# Mutating a nanobody against a DipZ thioredoxin-like domain

The target is the DipZ thioredoxin-like C-terminal domain-containing protein from Corynebacterium.

Target sequence, possibly a single domain: MRRFSLEGRWRLAEQSITPVDKPGVVHLNYTAARVQLVASGRGTVTVTHPDGKREVHHVSSDGTLDLVRASKSRSEVIDIEVSKGLTIYSLTFG

Starting nanobody, numbered sequentially like the target: QVQLVESGGGLAQAGGSLRLSCAASGRTFSIRITAWFRQPPGKEREFVAAGLWNFGATYYADSVKGRFTISRDNAKNTVYLQMNSLKPEDTAVYYCAAAREGYIDDPEDYDYWGQGTQVTVSS

The predicted pose of the binder on its target:
Amino acid sequence: MRRFSLEGRWRLAEQSITPVDKPGVVHLNYTAARVQLVASGRGTVTVTHPDGKREVHHVSSDGTLDLVRASKSRSEVIDIEVSKGLTIYSLTFG
Amino acid sequence: QVQLVESGGGLAQAGGSLRLSCAASGRTFSIRITAWFRQPPGKEREFVAAGLWNFGATYYADSVKGRFTISRDNAKNTVYLQMNSLKPEDTAVYYCAAAREGYIDDPEDYDYWGQGTQVTVSS
């Protein structure tokens, strides 16, 4: 089961959400080997793992970002910090 | 063309629980976000919680995080607010609201509103 909640201020459009004023955080509880984010715009996406490890992904064009790539499925709670103005459309899992 | 009806309000003691319901009827398939707002006595209406159902996300005001849970029963077209660990400052008229889009925490962006249900929490 996948559940996530939002922190920060966000605007909802028909197919997407965008953090406004300041970076937004997605608190994601997932079970999968891969987690991908579909985003548009320019900015950064920072993933913080339960052990405190942080990974910064730069977004310079529309497309898919690999946030988690593991050899086998796992359950994890991660924080995904999305920079102001970067629009996200979906999280996909594999 | 959407009607929202809240229920489940009432009197609770501090530390207690209540579950509010928001039943939707009409053209409900166009609703993408349902939210709860509340108006404490003598104060402005404030955001409580929202569900972005097609996106699968929830959003909570800081004052209710960890105590309140928003959820949806698609079969009944009903949204719930489970309110645990109630405090006297949770006393307010609670309103259900719905929208297709907009700022999640801005009451002016919501197109449809219920009439409200009173929640009173005694100390």

All structures and binding effects here are model predictions, and experiments might show something different.

## Trial 1: Glu33, Ser102, Phe103 and Phe105

The nanobody receives glutamate in place of Ile33 in CDR1 and, in CDR3, serine in place of Gly102 and phenylalanine in place of both Tyr103 and Asp105. Ile33 rests on target Leu12, whose backbone hydrogen-bonds with that of Gly102. Tyr103 lies against target Arg9, Arg11 and Val20, and Asp105 forms a salt bridge with that Arg9.

The combination is predicted to be very harmful, and yields no reliable binding geometry. A charge beside the target's leucine or the loss of the salt bridge could contribute, but four simultaneous mutations leave the cause open. The starting design remains the incumbent, the best so far.

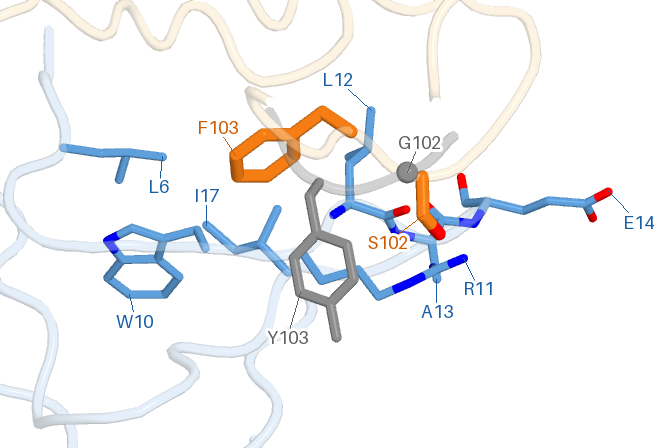
Phenylalanine in place of Tyr103 and serine in place of Gly102, laid onto the earlier pose near target Trp10, Arg11 and Leu12, with old side chains gray, new ones orange and target residues blue. Each close-up shows one of several predicted models, with close polar atoms joined by dashes; a bond that most other predictions lack is treated as absent in the text.

## Trial 2: Ile52, Ala56, Ile103 and Met105

CDR2 takes isoleucine in place of Leu52, which touches target Leu12, and alanine in place of Gly56, which grazes target Phe4. CDR3 takes isoleucine in place of Tyr103 and methionine in place of Asp105, both neighbors of target Arg9.

This variant is expected to be a stronger binder and becomes the incumbent, carrying all four mutations forward. Ile52 and Ala56 keep their predecessors' contacts. Ile103 lies against target Arg9 and Arg11, probably suiting the nonpolar stems of those side chains, but no longer reaches Val20. Met105 only brushes target Arg9, while the nanobody's Asp106 takes over the salt bridge, which may make Asp105 dispensable. No single mutation can be credited.

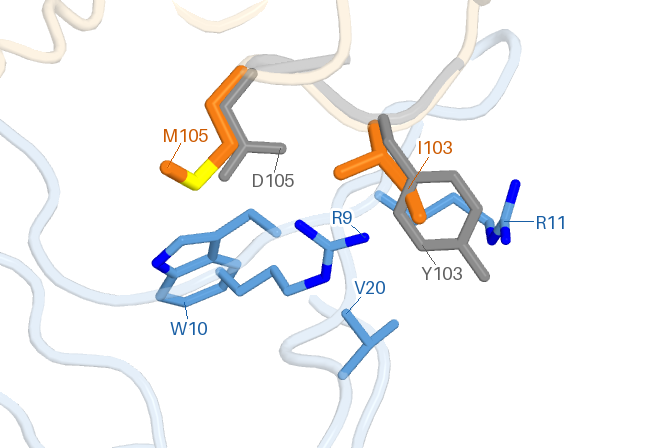
Isoleucine in place of Tyr103 and methionine in place of Asp105, beside target Arg9, Arg11 and Val20.

## Trial 3: Tyr55, Arg56, Lys102 and Gln106

This trial puts tyrosine in place of Phe55, arginine in place of Ala56, lysine in place of Gly102 and glutamine in place of Asp106. Phe55 sits on target Phe4 and Ile17, Ala56 skims target Phe4, and Gly102 and Asp106 bond to target Leu12 and Arg9 respectively.

Together they are expected to reduce affinity sharply, and the model cannot settle on a complex. Adding positive charge while removing an acid plausibly suits this arginine-bearing surface poorly. The incumbent stays.

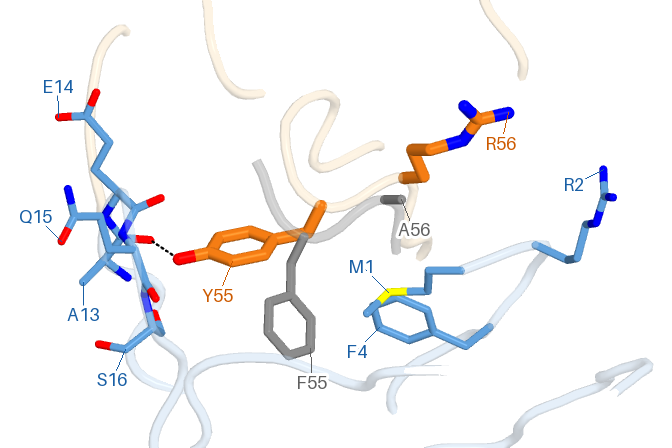
Tyrosine in place of Phe55 and arginine in place of Ala56, with target Arg2, Phe4 and Gln15.

## Trial 4: Glu104

The only mutation is glutamate in place of Ile104, a CDR3 residue whose backbone hydrogen-bonds with that of target Trp10.

It is predicted to be strongly deleterious, leaving no dependable pose, and is dropped. Glutamate has the same backbone groups, so the side chain must matter. Ile104 leans on target Trp10 in the starting design, and a branched, nonpolar residue may both shelter the hydrogen bond and keep the loop extended.

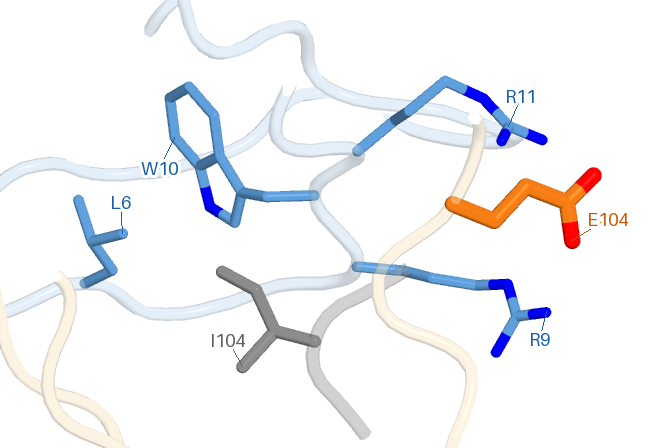
Glutamate in place of Ile104, laid onto the earlier pose near target Leu6, Arg9 and Trp10.

## Trial 5: His52, Tyr54, Leu100 and Val103

Here the nanobody has histidine in place of Ile52, tyrosine in place of Asn54, leucine in place of Arg100 and valine in place of Ile103. Ile52 contacts target Leu12, which Asn54 and Arg100 only graze; Asn54 also skims target Glu14. Ile103 lies on target Arg9 and Arg11.

A weaker binder is expected, so the incumbent holds. His52 keeps target Leu12 and adds a hydrogen bond to the backbone of target Ala13. Tyr54 reaches target Gln15, Leu100 meets target Glu14, and Val103 retains both arginines. The nanobody's Glu101 and Ile104 also settle against target Ala13 and Leu12 respectively. These contacts do not explain the decline: a more extensive interface need not be a better one.

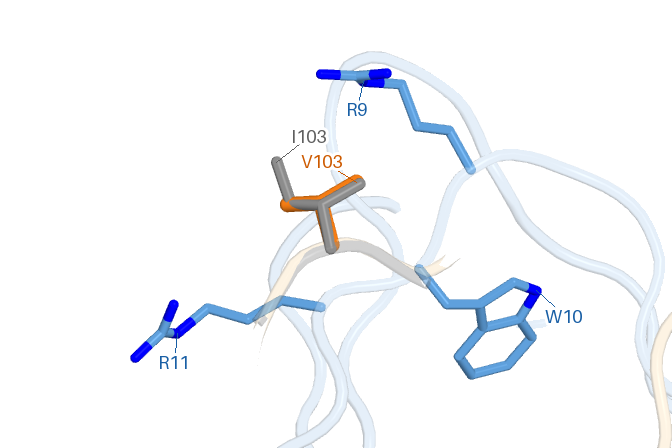
Valine in place of Ile103, next to target Arg9, Trp10 and Arg11.

## Trial 6: Val55

CDR2 receives valine in place of Phe55, whose ring lies against target Phe4 and Ile17.

The mutation is predicted to be harmful and is not kept. Val55 makes only glancing contact with target Phe4 and loses Ile17. Valine is nonpolar too, but appears too short to cover this hydrophobic patch.

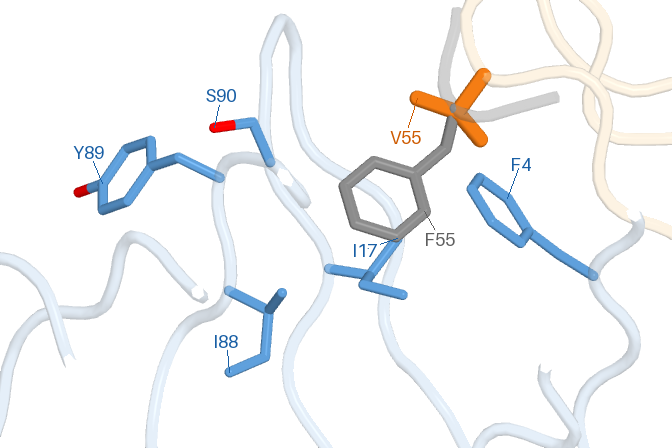
Valine in place of Phe55, facing target Phe4, Ile17, Ile88 and Tyr89.

## Trial 7: Thr33, Tyr52, Gly55 and Gly106

The mutations are threonine in place of Ile33, tyrosine in place of Ile52, and glycine in place of both Phe55 and Asp106. The two isoleucines touch target Leu12, Phe55 covers target Phe4 and Ile17, and Asp106 pairs with target Arg9.

The variant is expected to be a much weaker binder, with no trustworthy placement, and is set aside. Losing the ring probably contributes, given the valine result, though the salt bridge and the packing around target Leu12 are altered too.

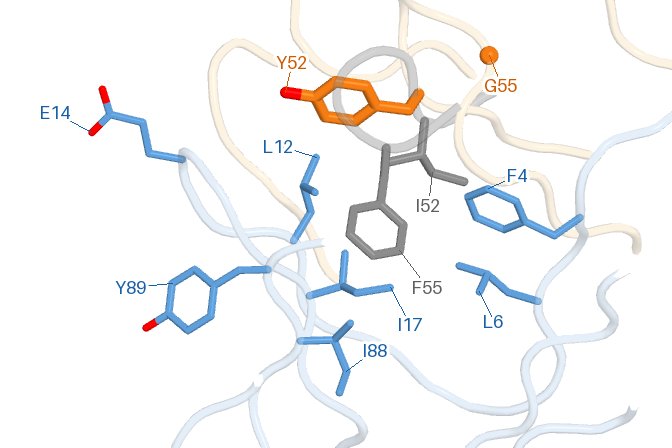
Glycine in place of Phe55 and tyrosine in place of Ile52, laid onto the earlier pose near target Phe4, Leu12 and Ile17.

## Trial 8: Gly54

This trial tests glycine in place of Asn54, a CDR2 residue in light contact with target Leu12 and Glu14.

The change is predicted to be neutral, and the incumbent keeps its asparagine. Gly54 makes no consistent contact with the target, which suggests that the side chain contributes little in this design.

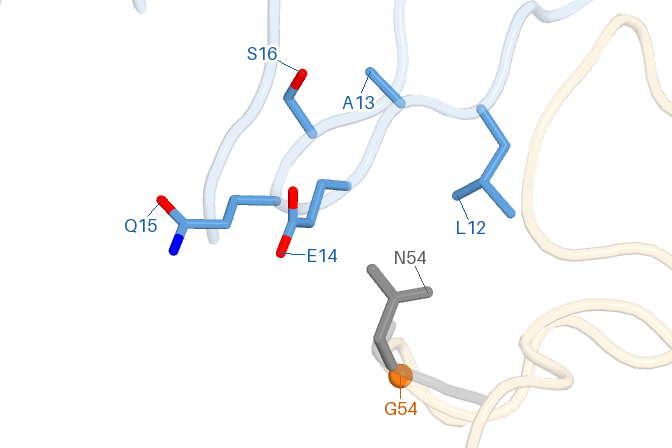
Glycine in place of Asn54, near target Leu12, Glu14 and Gln15.

## Trial 9: Gln103

CDR3 takes glutamine in place of Ile103, which lies along target Arg9 and Arg11.

A large reduction in affinity is expected, and no convincing complex emerges, so Ile103 stays. Although glutamine can hydrogen-bond to arginine, a flexible polar side chain may pack against the arginine stems less well than isoleucine or the original tyrosine.

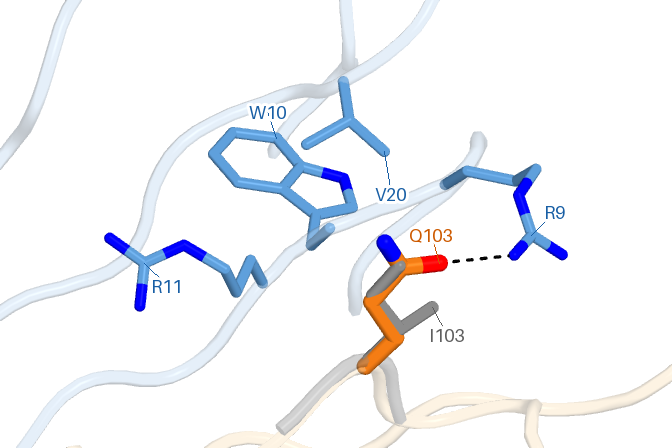
Glutamine in place of Ile103, with target Arg9, Arg11 and Val20.

## Trial 10: Met33, Ile55, Ser102 and Trp105

The variant has methionine in place of Ile33, isoleucine in place of Phe55, serine in place of Gly102 and tryptophan in place of Met105. Ile33 and Gly102 engage target Leu12, Phe55 rests on target Phe4 and Ile17, and Met105 brushes target Arg9.

The set is predicted to be very harmful and is discarded, its binding mode unresolved. Isoleucine may share valine's short reach at position 55, and Ser102 recurs from trial 1, but neither is isolated.

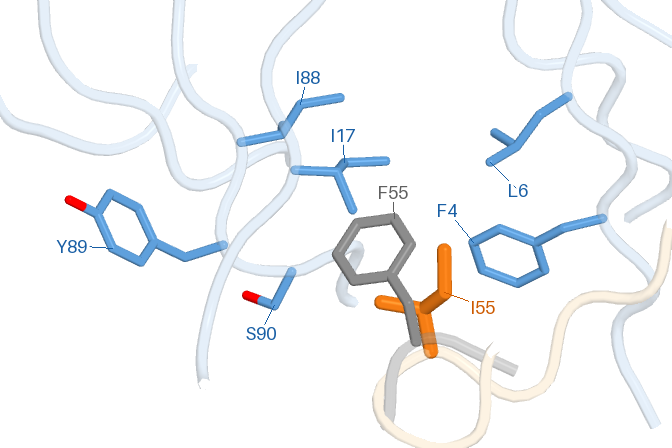
Isoleucine in place of Phe55, near target Phe4, Ile17 and Tyr89.

## Trial 11: Gln102

The single mutation is glutamine in place of Gly102, which pairs backbone to backbone with target Leu12.

This alone is predicted to be highly deleterious, and the model finds no reliable pose. Glycine may permit a close approach or a loop conformation that a side chain obstructs, which would also fit the serine and lysine variants. Gly102 is retained.

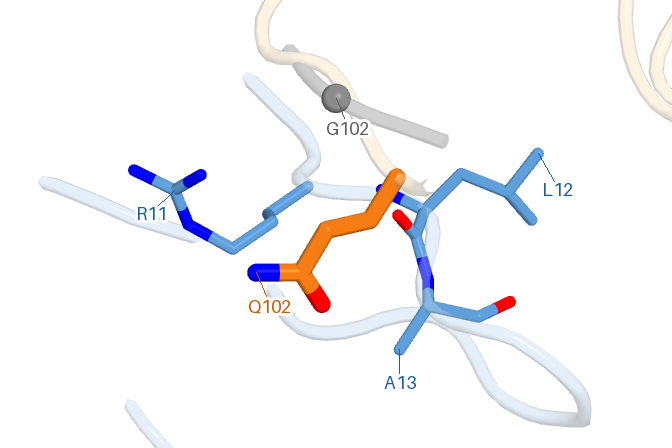
Glutamine in place of Gly102, laid onto the earlier pose beside target Arg11, Leu12 and Ala13.

## Trial 12: Leu52, Gly56, Asp101 and Tyr103

Three mutations restore starting residues: leucine in place of Ile52, glycine in place of Ala56 and tyrosine in place of Ile103. The outgoing residues touch target Leu12, Phe4, and Arg9 with Arg11, respectively. The fourth is aspartate in place of Glu101, which skims target Leu12, Ala13 and Glu14.

Affinity is expected to fall steeply, with no credible complex, and the incumbent stands. The restored residues are compatible with the starting pose, so the trouble may lie with Asp101 or with combining them with Met105. The earlier contacts do not settle which.

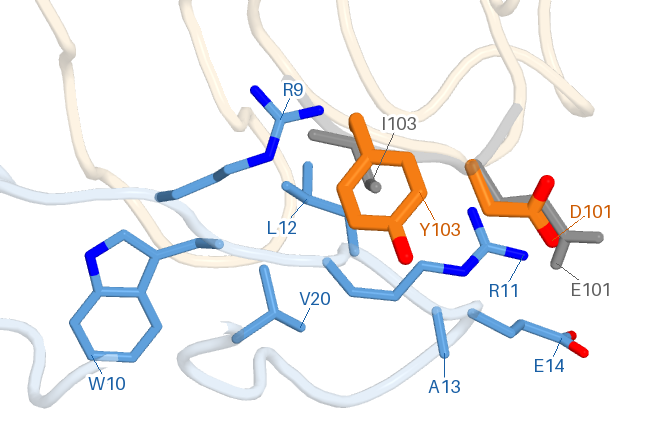
Tyrosine in place of Ile103 and aspartate in place of Glu101, with target Arg9, Arg11, Ala13 and Glu14.

## Trial 13: Val52, Glu57, Asn102 and Met103

CDR2 gets valine in place of Ile52 and glutamate in place of Ala57, which contact target Leu12 and Phe4 respectively. CDR3 gets asparagine in place of Gly102 and methionine in place of Ile103, both lying along the target stretch from Arg9 to Leu12.

The prediction is a far weaker binder with no well-defined pose, so nothing is carried forward. Replacing Gly102 may be enough, although a charge against target Phe4 could add to the cost.

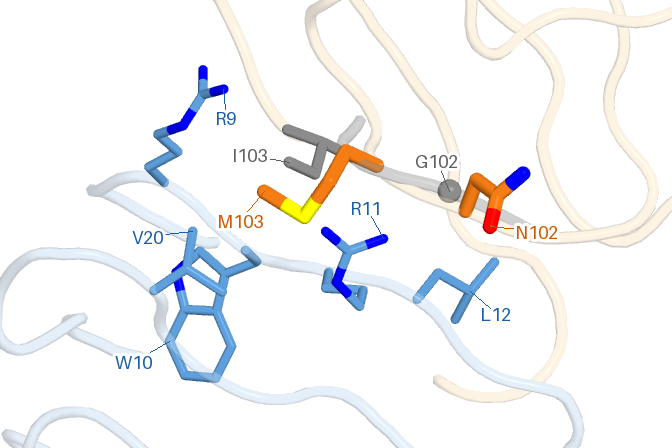
Methionine in place of Ile103 and asparagine in place of Gly102, laid onto the earlier pose near target Arg9, Arg11 and Leu12.

## Trial 14: Thr32, Arg59, Asp102 and Glu106

This trial combines threonine in place of Arg32, arginine in place of Tyr59, aspartate in place of Gly102 and glutamate in place of Asp106. Arg32, in CDR1, holds target Glu14 through a salt bridge and a backbone hydrogen bond. Tyr59, in CDR2, touches target Leu6 and Gly8 and hydrogen-bonds to the latter's backbone. Gly102 and Asp106 bond to target Leu12 and Arg9.

The mutations are predicted to be severely deleterious, leaving the placement uncertain, and are dropped. With Gly102 again replaced, the result says little about the other three.

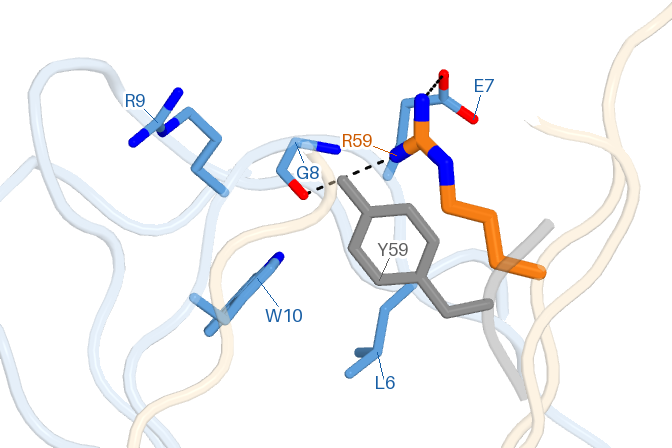
Arginine in place of Tyr59, beside target Leu6, Glu7 and Gly8.

## Trial 15: Asp32, Tyr57, Ser58 and Glu106

The nanobody receives aspartate in place of Arg32, tyrosine in place of Ala57, serine in place of Thr58 and glutamate in place of Asp106. Arg32 and Asp106 form salt bridges with target Glu14 and Arg9. Ala57 sits against target Phe4, and Thr58 pairs with the backbone of target Leu6.

A much weaker binder is expected, and the model offers no dependable arrangement. Asp32 may repel target Glu14, and a bulky Tyr57 may push the paired backbones apart. The incumbent is unchanged.

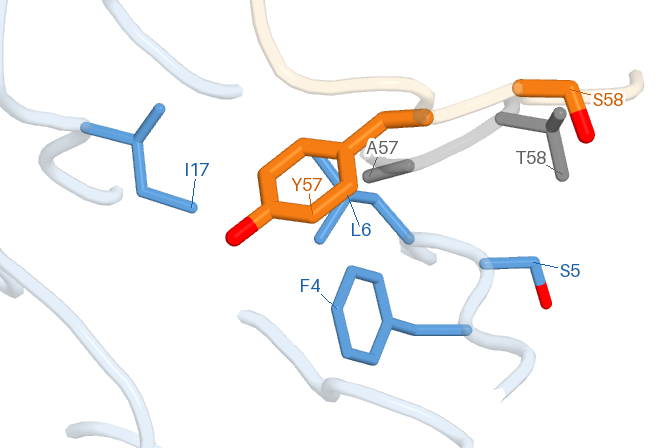
Tyrosine in place of Ala57 and serine in place of Thr58, along target Phe4, Ser5 and Leu6.

## Trial 16: Thr32, Pro33, Leu54 and Asn56

CDR1 takes threonine in place of Arg32, the partner of target Glu14, and proline in place of Ile33, which rests on target Leu12. CDR2 takes leucine in place of Asn54 and asparagine in place of Ala56; the former grazes target Leu12 and Glu14, the latter target Phe4.

This set is expected to reduce affinity and is not adopted. Pro33 still meets target Leu12, but Thr32 merely skims it and loses the bonds to Glu14. Leu54 lightly touches target Glu14 and Gln15, and Asn56 target Arg2 and Phe4. The lost polar bonds are a plausible, though unisolated, cause.

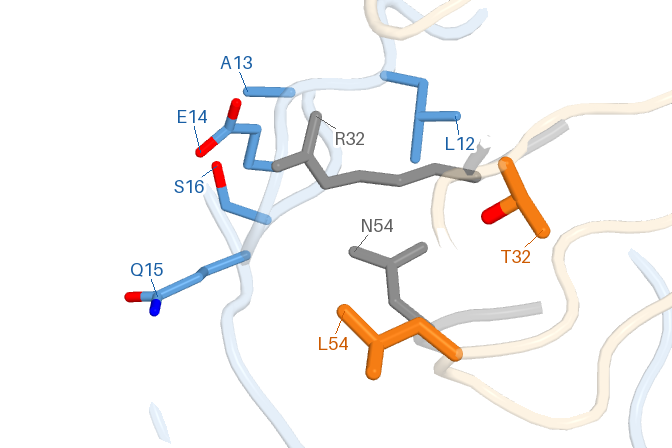
Threonine in place of Arg32 and leucine in place of Asn54, near target Leu12, Glu14 and Gln15.

## Trial 17: Leu59

The mutation is leucine in place of Tyr59, which contacts target Leu6 and Gly8 and hydrogen-bonds to the Gly8 backbone.

It is predicted to be highly beneficial, and the variant becomes the incumbent. Leu59 lies against target Leu6 and Glu7. The hydrogen bond disappears, as does the contact between the nanobody's Ile103 and target Arg9. A compact nonpolar side chain may let CDR2 sit better along the target strand, though the contacts alone do not account for so large a gain.

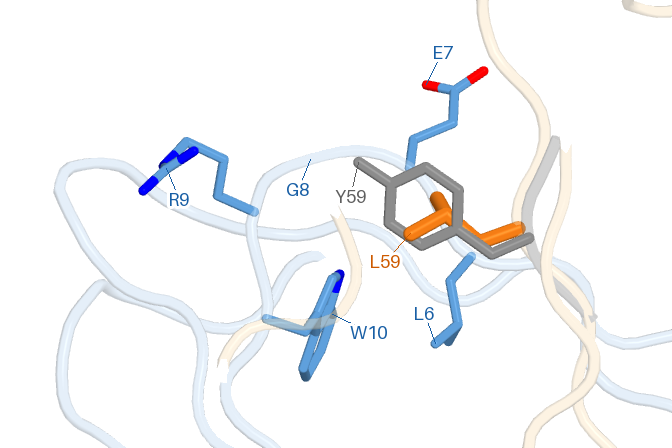
Leucine in place of Tyr59, with target Leu6, Glu7 and Gly8.

## The best design and what the target wants

The best design carries Ile52, Ala56, Leu59, Ile103 and Met105. It is expected to be a much stronger binder than the starting nanobody, and its interface is modelled with confidence.

Final sequence: QVQLVESGGGLAQAGGSLRLSCAASGRTFSIRITAWFRQPPGKEREFVAAGIWNFAATLYADSVKGRFTISRDNAKNTVYLQMNSLKPEDTAVYYCAAAREGIIMDPEDYDYWGQGTQVTVSS

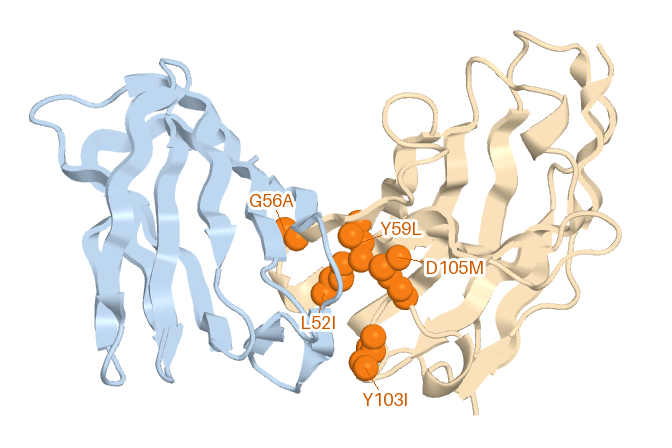
The whole final complex, with the target pale blue, the nanobody pale orange and side chains that differ from the start as orange spheres.

The predictions favor a binder that pairs with the target's strands through backbone hydrogen bonds: Thr58 with target Phe4 and Leu6, Gly102 with target Leu12, and Ile104 with target Trp10. Position 102 appears to need glycine, since every variant replacing it fares far worse, and position 104 prefers isoleucine to an acid.

Around these bonds, nonpolar packing is favored. Ile33 and Ile52 cover target Leu12, small Ala57 fits against target Phe4 and Leu6, and Ile103 lies on target Arg11. Position 55 prefers a large ring, which in the final model meets target Leu12, Gln15, Ser16 and Ile17. Leucine at 59, against target Leu6 and Glu7, is the only gain traceable to one mutation.

Polar contacts complete the modelled interface. Asp106 forms a salt bridge with target Arg9, which Met105 also touches, and framework Lys65 forms one with target Glu7. Arg32 rests on target Glu14, and Asn54 hydrogen-bonds to that residue's backbone, although position 54 tolerates glycine in the earlier incumbent.

The predictions argue most clearly against adding a side chain at 102, shrinking Phe55, or placing glutamine at 103 or glutamate at 104. They also suggest keeping Arg32 and Asp106, though these are only ever changed alongside other residues.